Client: Here is my target, a DUF2853 domain-containing protein: MADASAYAENIKKYANGGYNQAAAEKIVGHLGIALRNKDSSIVACSDSGELDRVREKWCRGKLGLAEKQGELDAAIKTICDRMSAEGGQKSRVTFYYLLAEHFGKLPELGS

And here is my starting antibody Fv: VH: EVQLVQSGAEVKKPGSSVKVSCKASGYTFSTYEISWVRQAPGQGLEWMGEIFPIIGSAYYAQKFQGRVTITADESTSTAYMELSSLRSEDTAVYYCARWALSRNSLQYWGQGTLVTVSS VL: NFMLTQPHSVSESPGKTVTISCTRSSGSIRRYGVQWYQQRPGSAPTTVIYRNNQRPSGVPDRFSGSIDSSSNSASLTISGLKTEDEADYYCQSIDFTTDSTVFGGGTKLTVL

Predicted complex (target, then binder):
């Protein structure tokens, strides 16, 4: 079972609604060994190639979102802006969680 | 309550430019994509391009690349489409239209702006 | 890059059922989805079907949409035809490689 406890405070800092622990655990499990490496455990919002991969693999692939690319990219930018307000590195677990929250996918992930 | 109100009809000469405005109201302008779609007399709908105001960049249909510029002014909730190097075949009704979230459809349309290109 | 092909015109009598087809030339029509628009003379288009088979609020249930994956086509079906249904109908889909929108050529529906 994926342990999301290390990410819970960071998620709660940015989430609009209540914390969905089961969804966070699914995200940690999805990311797997990528979380063992500092560079792959964060999201670089200045790297368009990385954001393209977030759109294609997380939004379209895992979350199954069928929205237009512009709508997915606007959500990604909104979350980038939200997490940039205080500086520092952007946790990939939190970033993926906020995307799922934005598109109403947290209940499905946490089931 | 969502409304898109376009600027009035224009008569233009070949080689000139036209800039059509689309003032949006009743929603948060920055969070919805706006497309421009034209329709020549007796013809079908032709997508020209679009802008997502919060992103700030525009996409254009290949046919119009280099002649069309789409912009958005968030302070006035207004989108603009400028088409340059006008030709007689650019005579058309030009629509702005707002996308519905999660539906992949153009939900709200402006009233249309007739642009006539004649010498 | 793809095209959406529609018949140029269809006609049918009031009370009957008509189907307007829309064939996508490449890429899965089911995956990318199809929207349908009605345009009466002198008016802007209005959405009658989105995401293959969903009706916006206010669109009568006699309008329906379907997908046939084997022919890579969509259909708009209008049952119980009324004279007010006489309009041009456009299908629309998205090219995810360029994030551009494609309309079909349009179908003129005549109700006689």
């Amino acid at each position: 079972m994926a342990d999301a406890s290390a990410y819970a405070e960071n998620i709660k800092k940015y989430a609009n609604g209540g914390y969905n622990q089961a969804a966070a655990e699914k995200i940690v499990g999805h990311l797997g060994i990528a979380l063992r490496n500092k560079d792959s455990s964060i999201v670089a919002c200045s790297d368009s190639g990385e954001l393209d991969r977030v759109r294609e693999k997380w939004c379209r692939g895992k979350l199954g979102l069928a929205e237009k690319q512009g709508e997915l990219d606007a959500a990604i930018k909104t979350i980038c802006d939200r997490m940039s307000a205080e500086g520092g590195q952007k946790s990939r677990v939190t970033f993926y969680y906020l995307l799922a929250e934005h598109f109403g996918k947290l209940p499905e992930l946490g089931s | 309550e969502v409304q898109l109100v376009q600027s009035g009809a224009e008569v233009k000469k070949p080689g000139s430019s036209v800039k059509v405005s689309c003032k949006a109201s009743g929603y948060t302008f920055s969070t919805y994509e706006i497309s421009w779609v034209r329709q020549a007399p007796g013809q079908g709908l032709e997508w020209m391009g679009e802008i997502f105001p919060i992103i700030g960049s525009a996409y254009y249909a290949q046919k119009f690349q280099g002649r069309v510029t789409i912009t958005a002014d968030e302070s006035t909730s207004t989108a603009y489409m400028e088409l340059s190097s006008l030709r007689s075949e650019d005579t058309a009704v030009y629509y702005c239209a707002r996308w519905a979230l999660s539906r992949n459809s153009l939900q709200y349309w402006g009233q249309g702006t007739l642009v006539t290109v004649s010498s | 890059n793809f095209m959406l092909t529609q018949p140029h015109s269809v006609s049918e009598s009031p009370g009957k059922t008509v189907t307007i087809s829309c064939t996508r030339s490449s890429g899965s029509i089911r995956r990318y989805g199809v929207q349908w628009y009605q345009q009466r003379p002198g008016s802007a288009p209005t959405t009658v079907i989105y995401r293959n088979n969903q009706r916006p609020s206010g669109v009568p249930d006699r309008f329906s949409g379907s997908i046939d994956s084997s022919s890579n086509s969509a259909s708009l079906t209008i049952s119980g035809l009324k004279t007010e249904d006489e309009a041009d109908y456009y299908c629309q889909s998205i090219d995810f490689t360029t994030d551009s929108t494609v309309f079909g050529g349009g179908t003129k529906l005549t109700v006689l």

How does it sit?

Consultant: Every structure and binding effect here is predicted, not measured. Numbering runs sequentially along each chain. The Fv covers the target's Ala66 to Lys68 loop and the helix after it. Heavy-chain Glu33 and Glu50 form salt bridges with target Lys68, light-chain Arg51 pairs with target Glu67, and CDR-H2 lies against the helix.

Client: Heavy-chain Phe52 rests on target Gly70, Glu71 and Ala74, and light-chain Ile94 on target Lys68. Gain, loss or no change from heavy-chain F52M + light-chain I94P?

Consultant: A large predicted loss, with no reliable pose. Methionine lacks a flat ring to lay over the helix, and proline may distort CDR-L3. Either could be responsible.

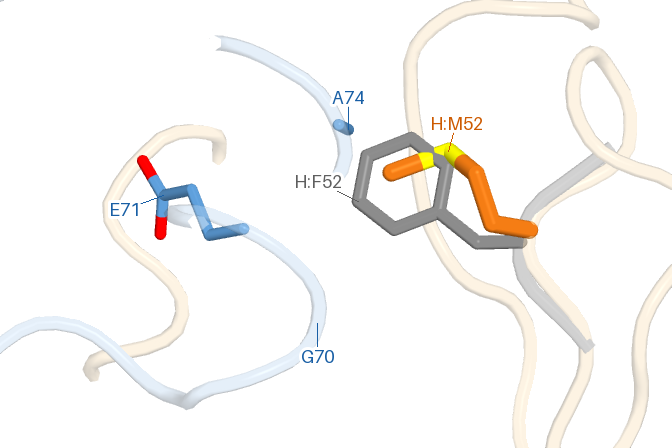
Heavy-chain F52M is overlaid on the earlier pose beside target Gly70, Glu71 and Ala74, with the old side chain gray, the new orange and target residues blue. Each close-up shows one of several predicted models, with close polar atoms joined by dashes; some don't hold up in repeat predictions, and the text doesn't count them.

Client: Heavy-chain Glu33 pairs with target Lys68, and heavy-chain Leu101 touches target Glu71. Real talk, is E33Y + L101R bad news for binding?

Consultant: Yes, predicted binding suffers badly. No trustworthy pose emerges, but a salt bridge is removed, and two larger side chains may crowd the interface.

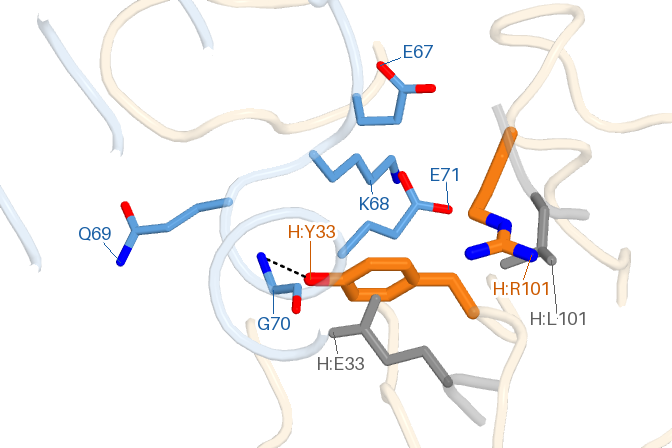
Heavy-chain E33Y + L101R appears with target Glu67 through Glu71.

Client: Light-chain Arg51 and Ile94 meet target Glu67 and Lys68, respectively. Say whether R51Y + I94W raises binding.

Consultant: It doesn't; it sharply lowers predicted binding, leaving the pose uncertain. Tyrosine cannot replace arginine's charge, and tryptophan may be too bulky beside target Lys68.

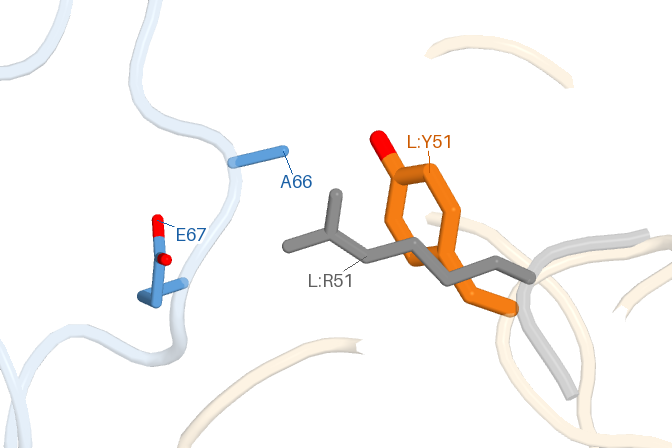
Light-chain R51Y is laid onto the earlier pose near target Ala66 and Glu67.

Client: Heavy-chain Asn104 hydrogen-bonds to the target backbone at Ala66 and Lys68, while light-chain Phe96 leans on target Arg60. Would N104Q + F96L likely compromise the hold?

Consultant: Yes, the modelled hold weakens. There is no dependable pose to explain it, though glutamine's extra carbon could misalign those hydrogen bonds.

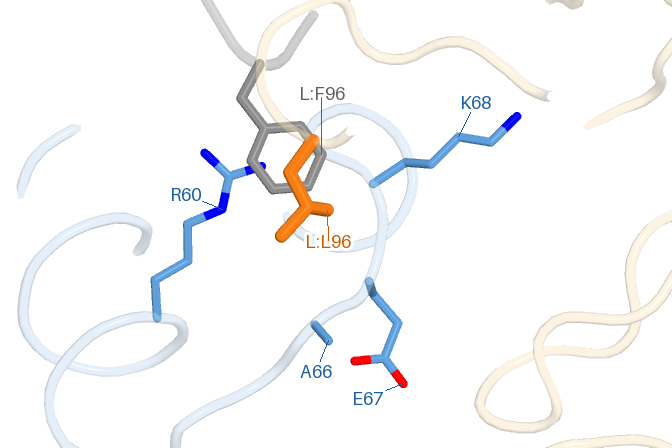
Light-chain F96L is shown with target Arg60 and Ala66 through Lys68.

Client: Heavy-chain Tyr59 hydrogen-bonds to target Gln69, and heavy-chain Leu101 lies against target Glu71. Is binding gained or reduced with Y59G + L101D?

Consultant: Greatly reduced, in the prediction, and the placement is unresolved. Glycine removes the bonding side chain, while aspartate probably brings a negative charge too near target Glu71.

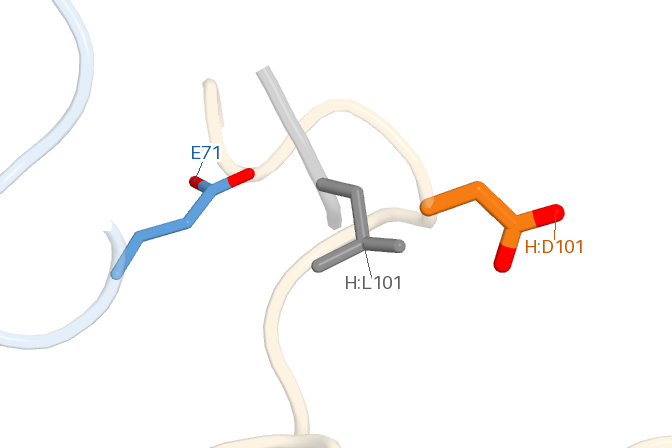
Heavy-chain L101D is superimposed on the earlier pose beside target Glu71.

Client: Back to heavy-chain Phe52, on target Gly70, Glu71 and Ala74, and light-chain Phe96, on target Arg60. Does F52Y + F96S strengthen the hold?

Consultant: Yes, predicted binding strengthens greatly, making this the running best. Heavy-chain Tyr52 covers target Gly70 and Glu71, while light-chain Ser96 only grazes target Arg60 and the loop. Heavy-chain Ile54 now reaches target Lys77 and Thr78.

There are costs: heavy-chain Ile55, Trp99 and Leu101 lose their packing against target Ala74, Lys68 and Glu71, respectively, and heavy-chain Glu33 ends up near the like-charged target Glu71. Keeping one ring and shedding the other may let the Fv settle differently, but neither swap can take sole credit.

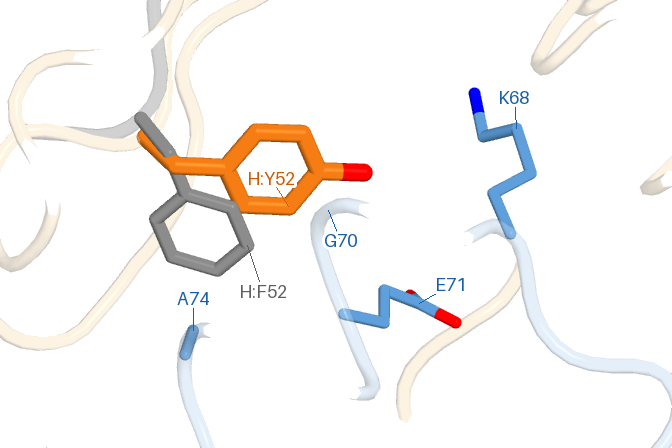
Heavy-chain F52Y appears with target Lys68, Gly70, Glu71 and Ala74.

Client: In that design, heavy-chain Arg103 hydrogen-bonds to target His102. Light-chain Arg31 bonds to the target's Gly64 backbone and touches its Ala66. Gain, loss or no change from R103Y + R31F?

Consultant: Essentially no predicted change, so neither swap is kept. Heavy-chain Tyr103 makes no lasting contact, and light-chain Phe31 still touches target Ala66. The lost hydrogen bonds may be worth little, or be offset as heavy-chain Glu33 and target Glu71 move apart.

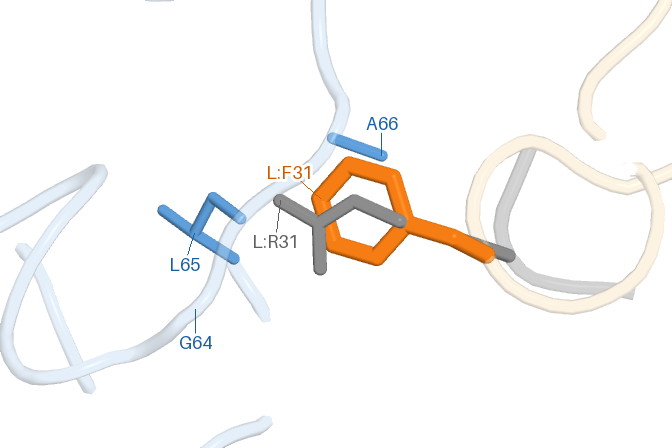
Light-chain R31F is drawn with target Gly64, Leu65 and Ala66.

Client: Light-chain Tyr32 sits on target Ala66, and light-chain Ile94 on target Glu67 and Lys68. Is Y32W + I94L bad news for binding?

Consultant: Yes, computed binding suffers severely, with no credible pose. The fit around the target loop may be too close for a larger ring or a differently branched side chain.

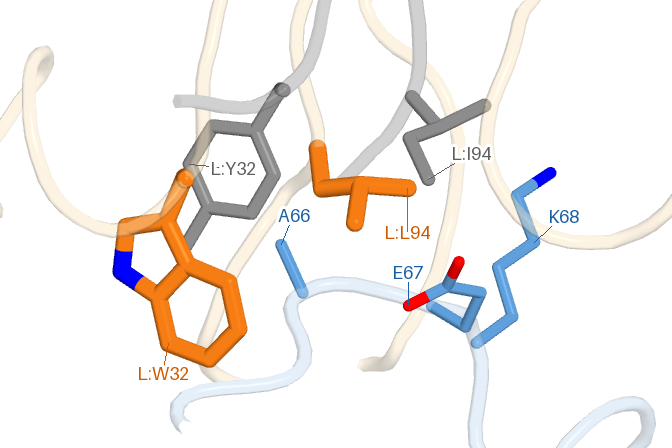
Light-chain Y32W + I94L is shown beside target Ala66, Glu67 and Lys68.

Client: Heavy-chain Tyr52 and Tyr59 both contact target Gly70, and the former also meets target Glu71. Say whether Y52L + Y59D raises binding.

Consultant: It doesn't; predicted binding falls steeply, and the pose is unclear. Glycine leaves the helix backbone exposed, a surface that flat rings probably cover better than leucine or aspartate can.

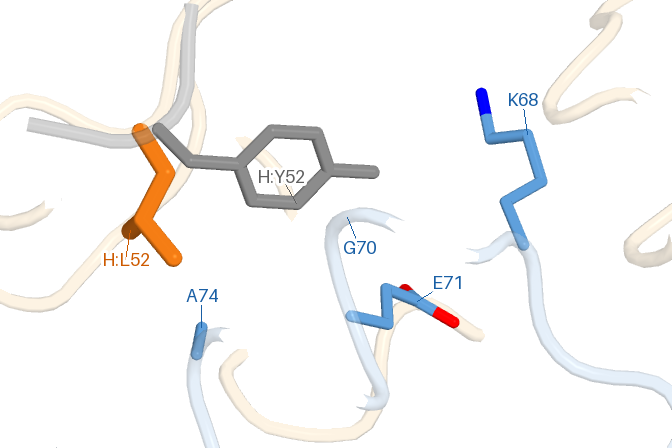
Heavy-chain Y52L is overlaid on the earlier pose with target Lys68, Gly70, Glu71 and Ala74.

Client: Heavy-chain Glu33 still sits near target Glu71, and light-chain Ser96 skims target Arg60 and the loop. Would E33K + S96Y likely compromise the hold?

Consultant: Yes, severely, according to the prediction, which finds no settled pose. Reversing the charge looks attractive, but lysine could be repelled by target Lys68. Tyrosine also restores bulk at light-chain position 96.

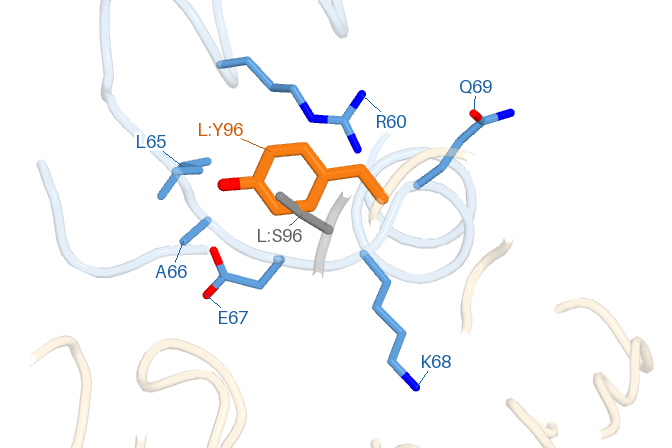
Light-chain S96Y appears with target Arg60 and Leu65 through Gln69.

Client: Heavy-chain Tyr52 covers target Gly70 and Glu71, and heavy-chain Ile54 meets target Ala74, Lys77 and Thr78. Is binding gained or reduced with Y52E + I54H?

Consultant: Predicted binding is much reduced. Without a reliable pose, I can only infer that these polar replacements pack poorly, and that glutamate repels target Glu71.

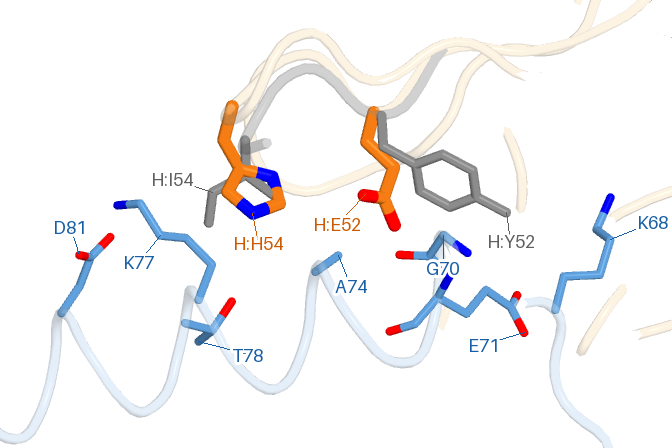
Heavy-chain Y52E + I54H is laid onto the earlier pose near target Gly70, Glu71, Ala74, Lys77 and Thr78.

Client: Heavy-chain Glu33 has target Glu71 as a neighbor, and heavy-chain Asn104 now has no stable partner. Does E33A + N104R strengthen the hold?

Consultant: Yes, modelled binding strengthens, and this becomes the running best. Heavy-chain Arg104 forms a salt bridge with target Glu67, while heavy-chain Ala33 makes no consistent contact. Heavy-chain Trp99 regains target Lys68, and both it and the heavy-chain Ser102 backbone hydrogen-bond to target Glu71. Less repulsion and a new charge pair could each help on this acidic patch.

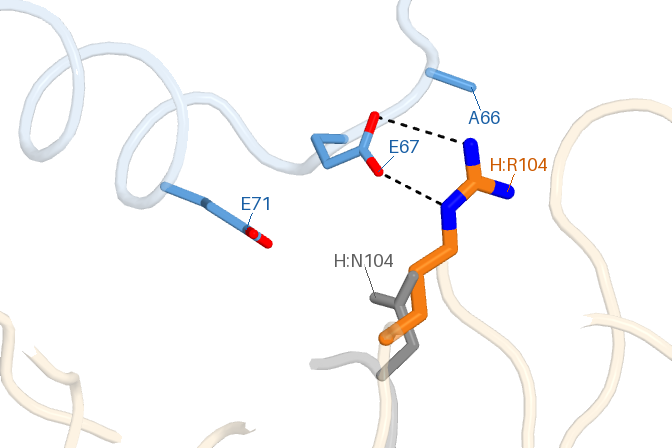
Heavy-chain N104R is drawn with target Ala66, Glu67 and Glu71.

Client: So heavy-chain Arg104 pairs with target Glu67, while heavy-chain Tyr52 lies on the helix. Gain, loss or no change from Y52S + R104F?

Consultant: A large computed loss, with no convincing pose. Giving up the ring's packing, the salt bridge or both is the likely cause.

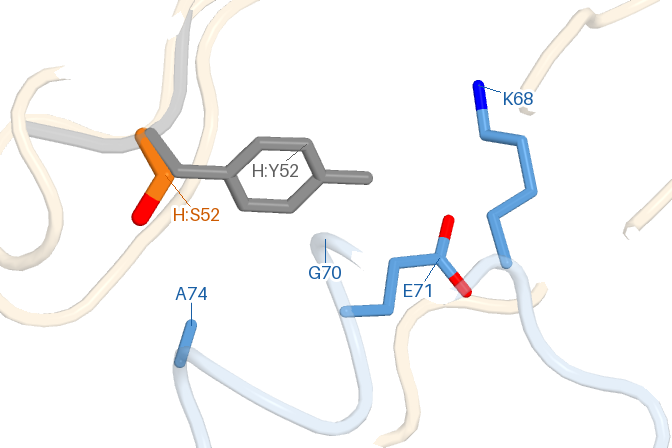
Heavy-chain Y52S is shown with target Lys68, Gly70, Glu71 and Ala74.

Client: Light-chain Arg51 also pairs with target Glu67, and light-chain Ser96 hardly reaches target Arg60 or the loop. Real talk, is R51N + S96D bad news?

Consultant: No, the prediction is about neutral, and the running best stays. Light-chain Asn51 loses the salt bridge, and heavy-chain Ser102 leaves target Phe103. However, light-chain Asp96 touches target Ala66, light-chain Arg31 bonds to the target's Gly64 backbone, and light-chain Asp99 pairs with target Arg60. These changes plausibly cancel.

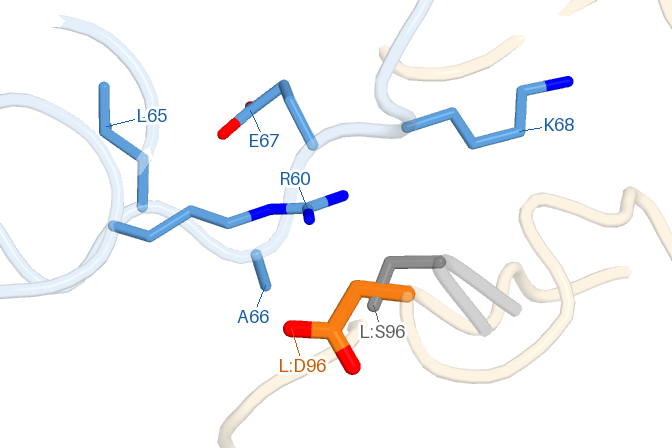
Light-chain S96D appears with target Arg60 and Leu65 through Lys68.

Client: Heavy-chain Leu101 only brushes target Glu71 and His102, and light-chain Arg31 rests on target Ala66. Say whether L101I + R31K raises binding.

Consultant: It does in the prediction, and both swaps join the running best. Heavy-chain Ile101 packs against target His102, while light-chain Lys31 keeps the contact with target Ala66. Branching nearer the backbone may help isoleucine fit, though its effect isn't isolated.

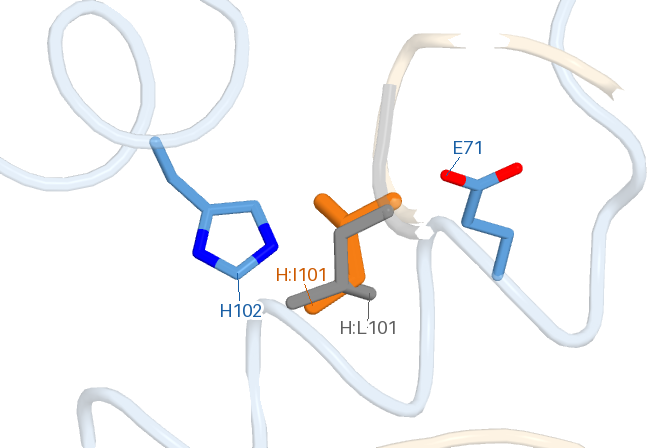
Heavy-chain L101I is drawn beside target Glu71 and His102.

Client: Light-chain Asp99 touches target Lys68 and Gln69, bonding to the latter's backbone, and light-chain Thr101 hydrogen-bonds to target Lys68. Would D99K + T101D likely compromise the hold?

Consultant: Yes, the expected hold is weaker. Light-chain Asp101 forms a salt bridge with target Lys68, and light-chain Lys99 hydrogen-bonds to target Gln69. Other contacts appear too, but heavy-chain Tyr52 leaves target Ala74, heavy-chain Ile101 trades target His102 for Glu71, and heavy-chain Ser102 loses its backbone hydrogen bond. The extra salt bridge apparently fails to pay for that rearrangement.

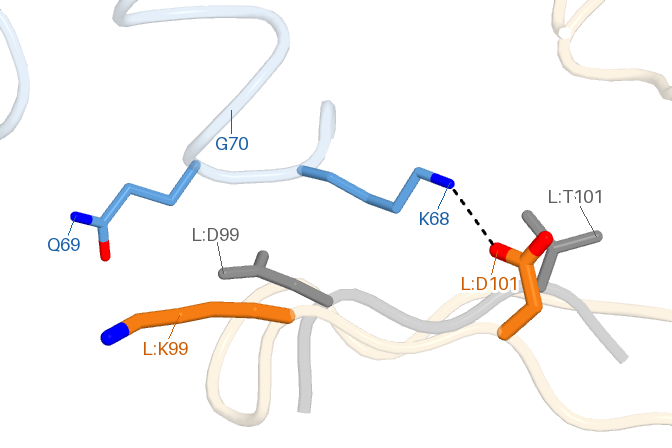
Light-chain D99K + T101D is shown with target Lys68, Gln69 and Gly70.

Client: Which design ranks highest overall?

Consultant: The one carrying heavy-chain E33A + F52Y + L101I + N104R and light-chain R31K + F96S: VH: EVQLVQSGAEVKKPGSSVKVSCKASGYTFSTYAISWVRQAPGQGLEWMGEIYPIIGSAYYAQKFQGRVTITADESTSTAYMELSSLRSEDTAVYYCARWAISRRSLQYWGQGTLVTVSS VL: NFMLTQPHSVSESPGKTVTISCTRSSGSIRKYGVQWYQQRPGSAPTTVIYRNNQRPSGVPDRFSGSIDSSSNSASLTISGLKTEDEADYYCQSIDSTTDSTVFGGGTKLTVL

It is predicted to bind far better than the start, with a confidently modelled interface.

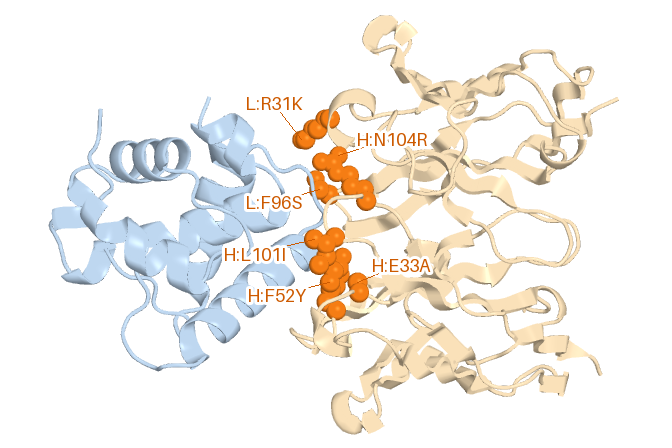
The whole complex shows the target in pale blue and the binder in pale orange, with side chains that differ from the start as orange spheres.

Client: What does this target want from a binder?

Consultant: The swaps come in pairs, so individual preferences are inferences. Along the target helix, the predictions favor tyrosines at heavy-chain 52 and 59 over target Gly70, with heavy-chain Ile54 and Ile55 supplying hydrophobic packing farther along.

At the loop, they favor complementary charges. Heavy-chain Glu50 pairs with target Lys68, supported by light-chain Ile94, Asp99 and Thr101, while heavy-chain Arg104 and light-chain Arg51 share target Glu67. Light-chain Lys31 and Tyr32 cover target Ala66. Target Glu71 suits hydrogen-bond donors, here heavy-chain Trp99 and the Ser102 backbone, and target His102 suits the branched heavy-chain Ile101.

They also favor small residues at heavy-chain 33 and light-chain 96. They argue against removing the ring at heavy-chain 52, replacing light-chain Ile94, placing acids near target Glu71, or adding a salt bridge at the expense of the surrounding fit.